# Computed Binding of Nanobody Variants to an SCP2 Domain-Containing Protein

The target was an SCP2 domain-containing protein from Actinomycetota.

Target sequence: MASVDECRQALHDLAARLDANAETRGKLDLDRTLACRVTDLGTAFHARLTGGRLVDITDGDDPKAKIALTAASDDLIALVTGKLDVTKAVASRQVSIKANPFDLLKLRKLL

Starting nanobody, numbered sequentially along the chain: EVQLVESGGGLVQAGGSLRLSCVASGITLRGLVLAWYRQPPGNERDWVATIWLALTNYADSVKGRFTVSRDNAKNTLYLQMNSLEPEDTATYYCWDADREIWGQGTLVTVSS

All structures and binding outcomes described here were produced by a structure prediction model, not measured in the laboratory.

## 1. V33Q, T50F and W95I

The first variant combined V33Q in CDR1, T50F in CDR2 and W95I in CDR3. The modelled interface improved, and all three edits were carried forward. In the starting design, binder V33 packed on target P101 and L104. Q33 packed on L104 and L105 and added side-chain hydrogen bonds to the P101 backbone and to R108. Binder T50 had touched only P101, whereas F50 also reached A99, N100 and L104. W95 gave up its packing on P101 and F102, and I95 made no steady contact in its place. The polar Q33 probably helped by offering hydrogen bonds that valine could not, though the three edits were not tested apart.

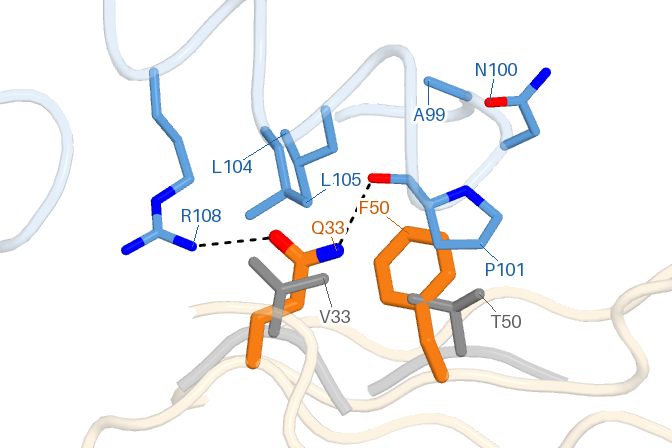
Close-up of V33Q and T50F near target residues P101, L104 and R108, with the old side chains in gray, the new ones in orange and the target's residues in blue. In every panel, a dashed line is a polar contact in that particular model; only those that persist from model to model count as bonds in the text.

## 2. L53N, N57D and D98H

The second variant carried L53N and N57D in CDR2 and D98H in CDR3. Together they were predicted to be severely harmful, and the running best was kept. There, binder L53 packed on target T87, V90 and A91, the side chain of N57 hydrogen-bonded to the I97 backbone, and D98 formed a salt bridge with R108. The variant could not be placed reliably on the target, so its new contacts cannot be read. One likely factor is that histidine lacks the firm negative charge with which D98 paired with R108.

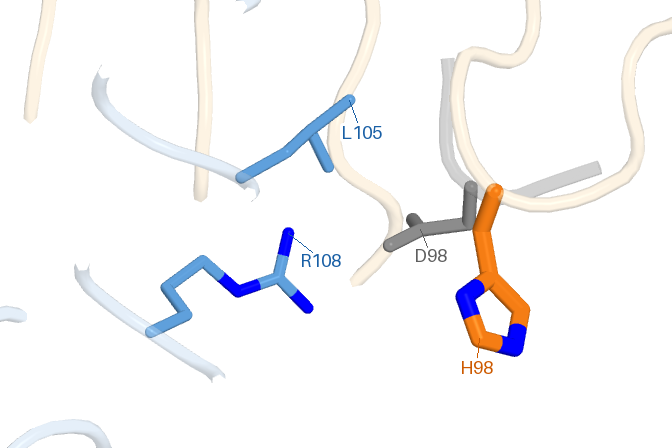
Close-up of D98H, laid onto the earlier design's pose, near target residues L105 and R108.

## 3. F50L, L55F and Y58R

Three CDR2 edits, F50L, L55F and Y58R, made up the next variant. It was predicted to diminish binding greatly, and none of them was kept. L50 held on to target N100, P101 and L104 but lost A99. F55 kept the packing of L55 on I97 and added V90. Y58 had made only marginal contact with target K98, and R58 made no steady contact at all. Elsewhere, binder A54 lost its packing on R93, and N57 lost its hydrogen bond to the I97 backbone. That lost hydrogen bond may account for part of the decline.

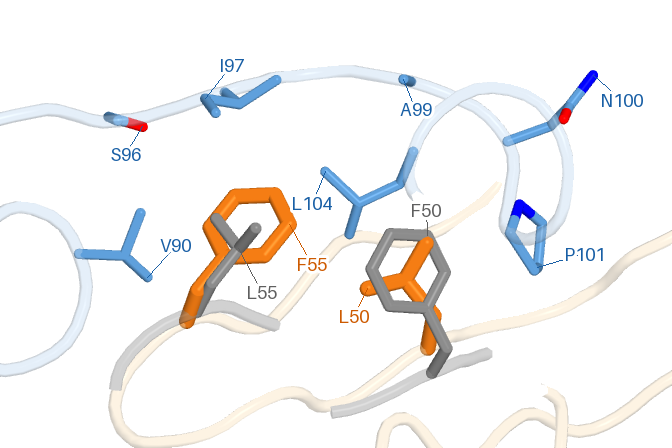
Close-up of F50L and L55F near target residues V90, I97, P101 and L104.

## 4. Q33V, W52F and N57Q

This variant paired Q33V in CDR1 with W52F and N57Q in CDR2. The modelled interface deteriorated badly, leaving the running best unchanged. V33 still packed on target P101, L104 and L105, but the hydrogen bonds of Q33 to the P101 backbone and to R108 were gone. F52 kept the contacts of W52 with T87 and V90 and gained L104, yet lost R108. Q57 preserved the hydrogen bond to the I97 backbone and also packed on K98. The loss of polar contacts at position 33 is a plausible contributor, as nonpolar valine cannot replace them.

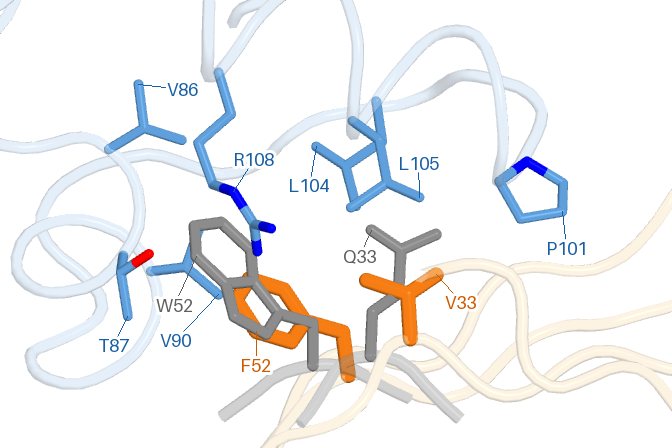
Close-up of W52F and Q33V near target residues T87, V90, L104 and R108.

## 5. N57D and D98Y

N57D in CDR2 and D98Y in CDR3 were tried together. The pair was predicted to be strongly harmful, so the running best stood. In that design, binder N57 hydrogen-bonded through its side chain to the I97 backbone of the target, and D98 was salt-bridged to R108. The model gave no dependable placement for the variant, which leaves the fate of both contacts unknown. Tyrosine carries no negative charge to offer R108, which may be part of the reason.

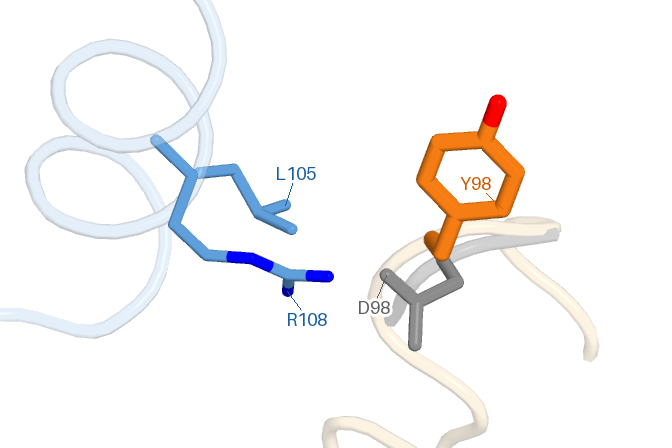
Close-up of D98Y, laid onto the earlier design's pose, near target residues L105 and R108.

## 6. Q33Y, A97D and D98Q

Here Q33Y in CDR1 was combined with A97D and D98Q in CDR3. Predicted binding fell steeply, and the edits were dropped. The running best had Q33 bonded to the P101 backbone and R108 of the target, A97 packed on L105, and D98 in its salt bridge with R108. No trustworthy pose emerged for the variant. A charged aspartate is an unlikely match for nonpolar L105, which may have hurt, though the other two edits could equally be responsible.

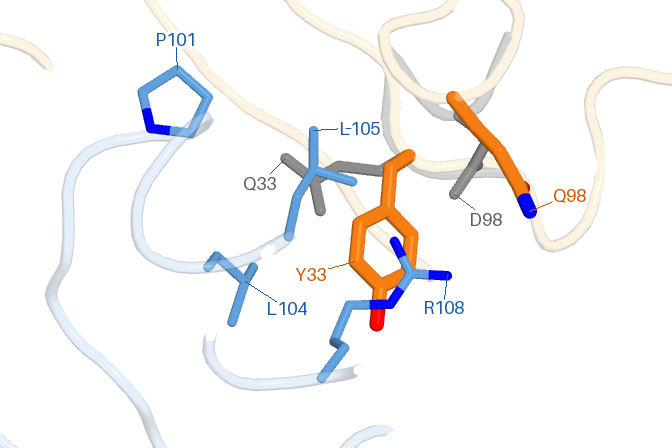
Close-up of Q33Y and D98Q, laid onto the earlier design's pose, near target residues P101, L104, L105 and R108.

## 7. L55V, A97F and D98F

The next variant joined L55V in CDR2 to A97F and D98F in CDR3. It was predicted to diminish binding by a wide margin, and the running best stayed in place. There, binder L55 packed on target I97, A97 on L105, and D98 was salt-bridged to R108. With the binder's position uncertain in the variant, no replacement contacts can be described. Phenylalanine at position 98 is uncharged, so the loss of the salt bridge is a reasonable suspect.

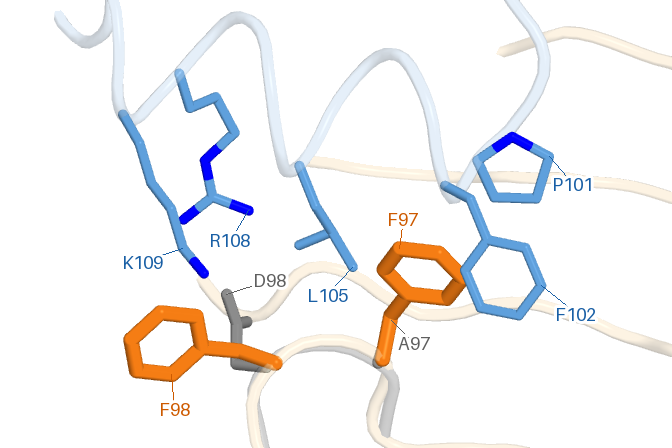
Close-up of D98F and A97F, laid onto the earlier design's pose, near target residues P101, F102, L105 and R108.

## 8. L53W, A54W and N57L

This variant changed CDR2 alone, through L53W, A54W and N57L. The edits were jointly predicted to be very harmful and were not retained. Before them, binder L53 packed on target T87, V90 and A91, A54 packed on A91 and R93, and N57 hydrogen-bonded to the I97 backbone. The model did not settle on a reliable arrangement afterwards. Two large tryptophans may simply have been too bulky for a surface previously met by leucine and alanine.

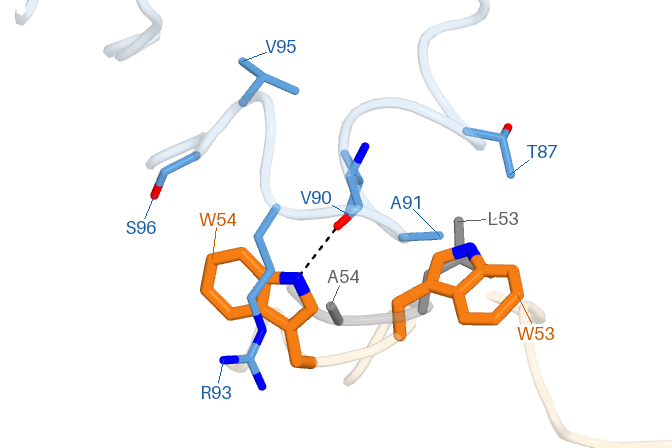
Close-up of L53W and A54W near target residues T87, V90, A91 and R93.

## 9. L55M and D98E

L55M in CDR2 and D98E in CDR3 were introduced together. The modelled interface deteriorated, though less drastically than in the preceding variant, and the running best was unchanged. M55 kept the packing on target I97 and added V90, S96 and L104. E98 retained the salt bridge with R108, and binder A35 gained packing on P101. These contacts do not explain the decline: nothing listed was lost.

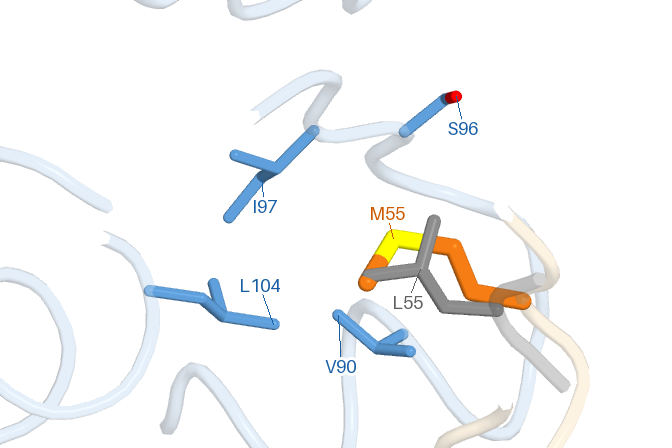
Close-up of L55M near target residues V90, S96, I97 and L104.

## 10. F50N and A97V

F50N in CDR2 was paired with A97V in CDR3. The pair was predicted to boost binding, and both edits entered the running best. N50 gave up the broader packing of F50, keeping target P101 and gaining a side-chain hydrogen bond to the A99 backbone. V97 kept the contact of A97 with L105 and added P101 and F102. Binder Q33 gained packing on P101 but lost L105 and its hydrogen bond to R108, while A35 reached P101 and W52 reached L104. The larger nonpolar side chain of V97 probably suited its nonpolar neighbours, but its effect was not separated from that of N50.

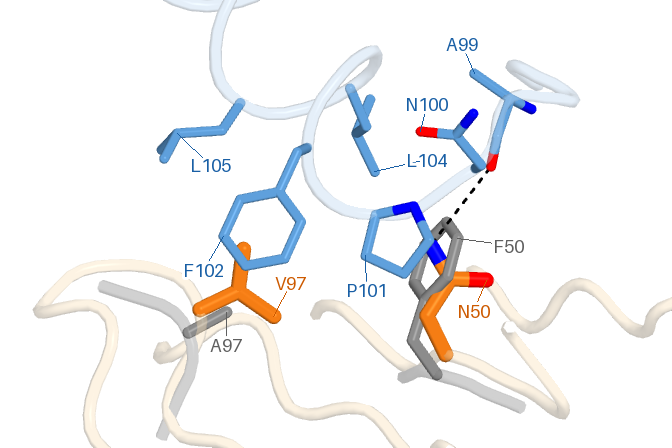
Close-up of F50N and A97V near target residues A99, P101, F102 and L105.

## 11. A35V, L55W and D98N

A35V in CDR1, L55W in CDR2 and D98N in CDR3 formed the next variant. Binding was predicted to drop severely, and the running best was retained. In it, binder A35 packed on target P101, L55 on V90 and I97, and D98 held its salt bridge with R108. The variant's pose was too uncertain to interpret. Asparagine is close to aspartate in size but uncharged, so losing the attraction to R108 may have mattered.

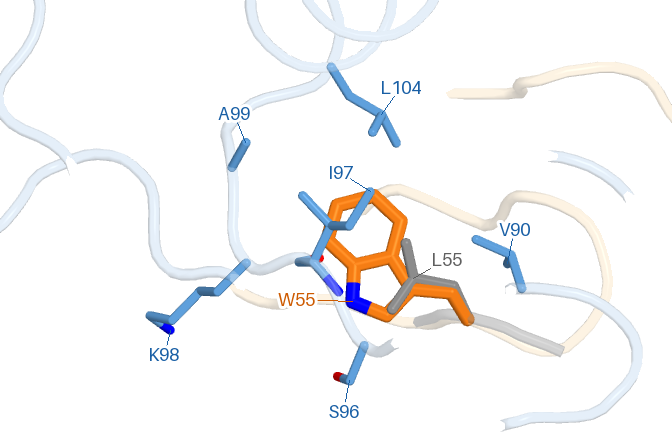
Close-up of L55W, laid onto the earlier design's pose, near target residues V90, I97 and L104.

## 12. N50G, L53M and V97I

This variant combined N50G and L53M in CDR2 with V97I in CDR3. The set was predicted to be harmless, with binding essentially unchanged, and the running best was kept. G50 lost the hydrogen bond to the target's A99 backbone and the packing on P101. M53 still packed on T87, V90 and A91, and I97 of the binder still packed on P101, F102 and L105. Binder Q33 regained its hydrogen bond to R108 but lost packing on P101, and I95 gained F102. The gains and losses may have offset each other.

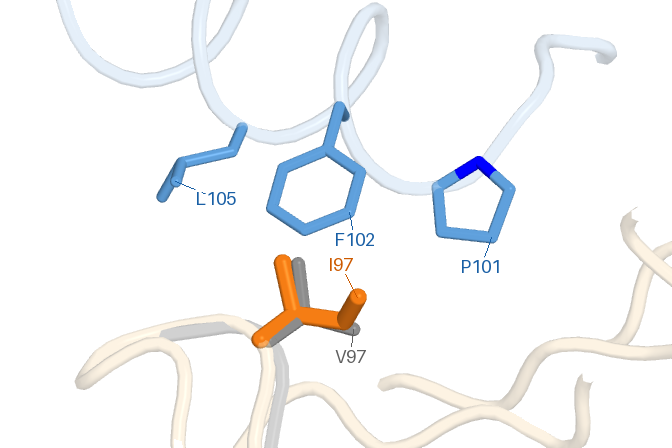
Close-up of V97I near target residues P101, F102 and L105.

## 13. N50Q and V97W

N50Q in CDR2 and V97W in CDR3 were tried as a pair. They were predicted to be highly detrimental to binding, and neither was adopted. In the running best, binder N50 hydrogen-bonded to the A99 backbone of the target and packed on P101, while V97 packed on P101, F102 and L105. The model could not position the variant with confidence. Tryptophan is far larger than valine and may have been too bulky at position 97.

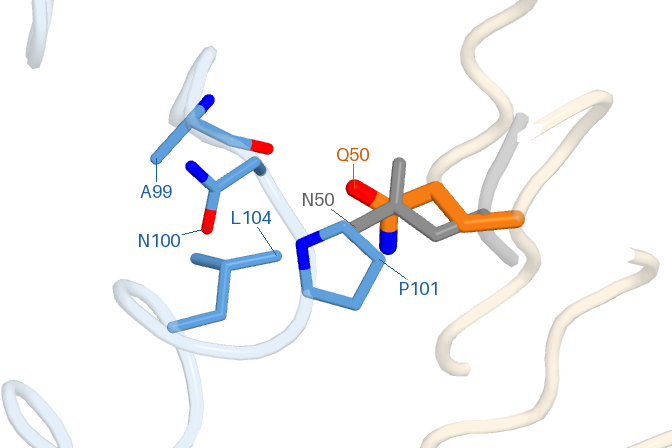
Close-up of N50Q near target residues A99, N100, P101 and L104.

## 14. Q33E, N50L and D98E

Q33E in CDR1, N50L in CDR2 and D98E in CDR3 came together in this variant. The modelled interface improved, and all three became part of the running best. E33 kept packing on target L104 and formed a salt bridge with R108, in place of the hydrogen bond of Q33 to the P101 backbone. L50 exchanged the hydrogen bond of N50 to the A99 backbone for packing on N100, P101 and L104. E98 kept the salt bridge with R108 and added L105, while binder L55 gained L104. The added negative charge near R108 is a likely source of the benefit, although no edit was isolated.

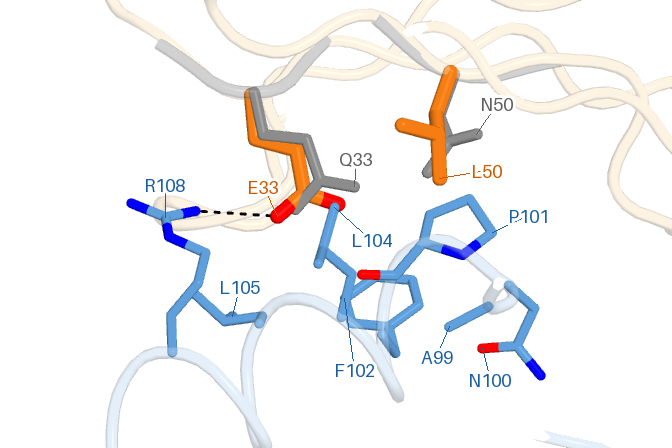
Close-up of Q33E and N50L near target residues N100, P101, L104 and R108.

## 15. L50T, W52L and N57M

Three CDR2 edits, L50T, W52L and N57M, were made at once. They were predicted to be profoundly harmful, and the running best did not change. There, binder L50 packed on target N100, P101 and L104, and W52 spanned V86, T87, V90, L104 and R108. N57 hydrogen-bonded to the backbones of I97 and A99 and packed on K98. No credible pose was obtained for the variant. Methionine's side chain cannot make the hydrogen bonds of N57, which may be one cause among several.

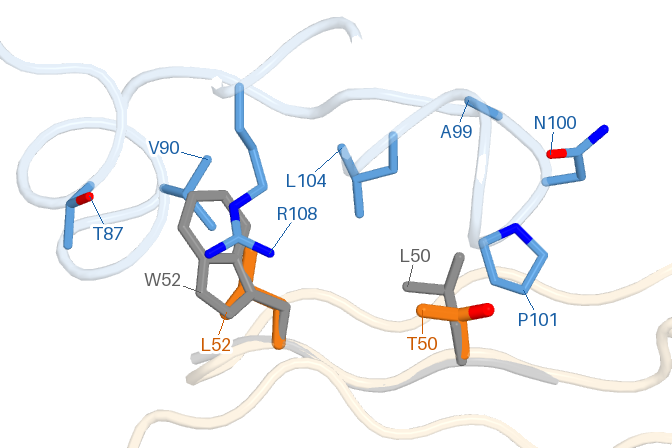
Close-up of W52L and L50T, laid onto the earlier design's pose, near target residues T87, V90, P101, L104 and R108.

## 16. W52A, N57E and E98W

W52A and N57E in CDR2 were joined by E98W in CDR3. Predicted binding collapsed, and the edits were rejected. They replaced the broad packing of binder W52, the hydrogen bonds of N57 to the target's I97 and A99 backbones, and the salt bridge of E98 with R108. The model's placement of the variant was again unreliable. Alanine offers far less nonpolar surface than tryptophan, which could explain part of the loss.

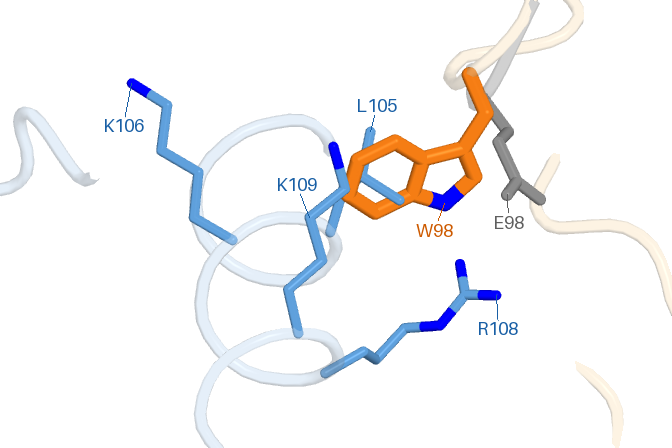
Close-up of E98W, laid onto the earlier design's pose, near target residues L105 and R108.

## The best design

The overall best was the variant carrying Q33E, N50L and D98E on top of the earlier W95I and A97V. Its predicted binding was far better than that of the starting nanobody.

Final sequence: EVQLVESGGGLVQAGGSLRLSCVASGITLRGLELAWYRQPPGNERDWVALIWLALTNYADSVKGRFTVSRDNAKNTLYLQMNSLEPEDTATYYCIDVEREIWGQGTLVTVSS

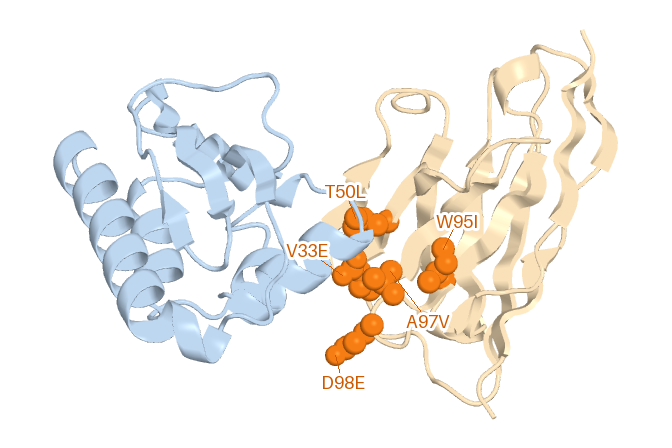
The whole final complex, with the target in pale blue, the binder in pale orange and the side chains that differ from the start as orange spheres.

## What this target wants from a binder

The predictions favor a binder that joins nonpolar packing to negative charge. Target R108 calls for an acid at binder position 98: every uncharged or histidine replacement there came with a large predicted loss. Glutamate kept the salt bridge both in a weaker variant and in the best one, so its value depended on its companions or remains unsettled. At position 33, glutamine and then glutamate appeared in improved designs, while a return to valine or a change to tyrosine accompanied steep declines.

Against target V86, T87, V90 and L104, the predictions favor tryptophan at position 52, since phenylalanine, leucine and alanine all appeared in much weaker variants. Leucine suits position 53, where methionine seemed tolerated, and leucine is also the safest choice at 55. Small alanines are favored at 35 and 54. Position 97 favors a mid-sized nonpolar side chain, valine or isoleucine, facing P101, F102 and L105; aspartate, phenylalanine and tryptophan are best avoided. Position 50 is more permissive: leucine serves in the best design, yet it also appeared in a failed variant.

Asparagine at position 57 is worth keeping for its hydrogen bonds to the target's backbone, as every replacement tried coincided with a large predicted loss. Because edits were always made in groups, these preferences remain inferences about each position, not proven effects of single residues.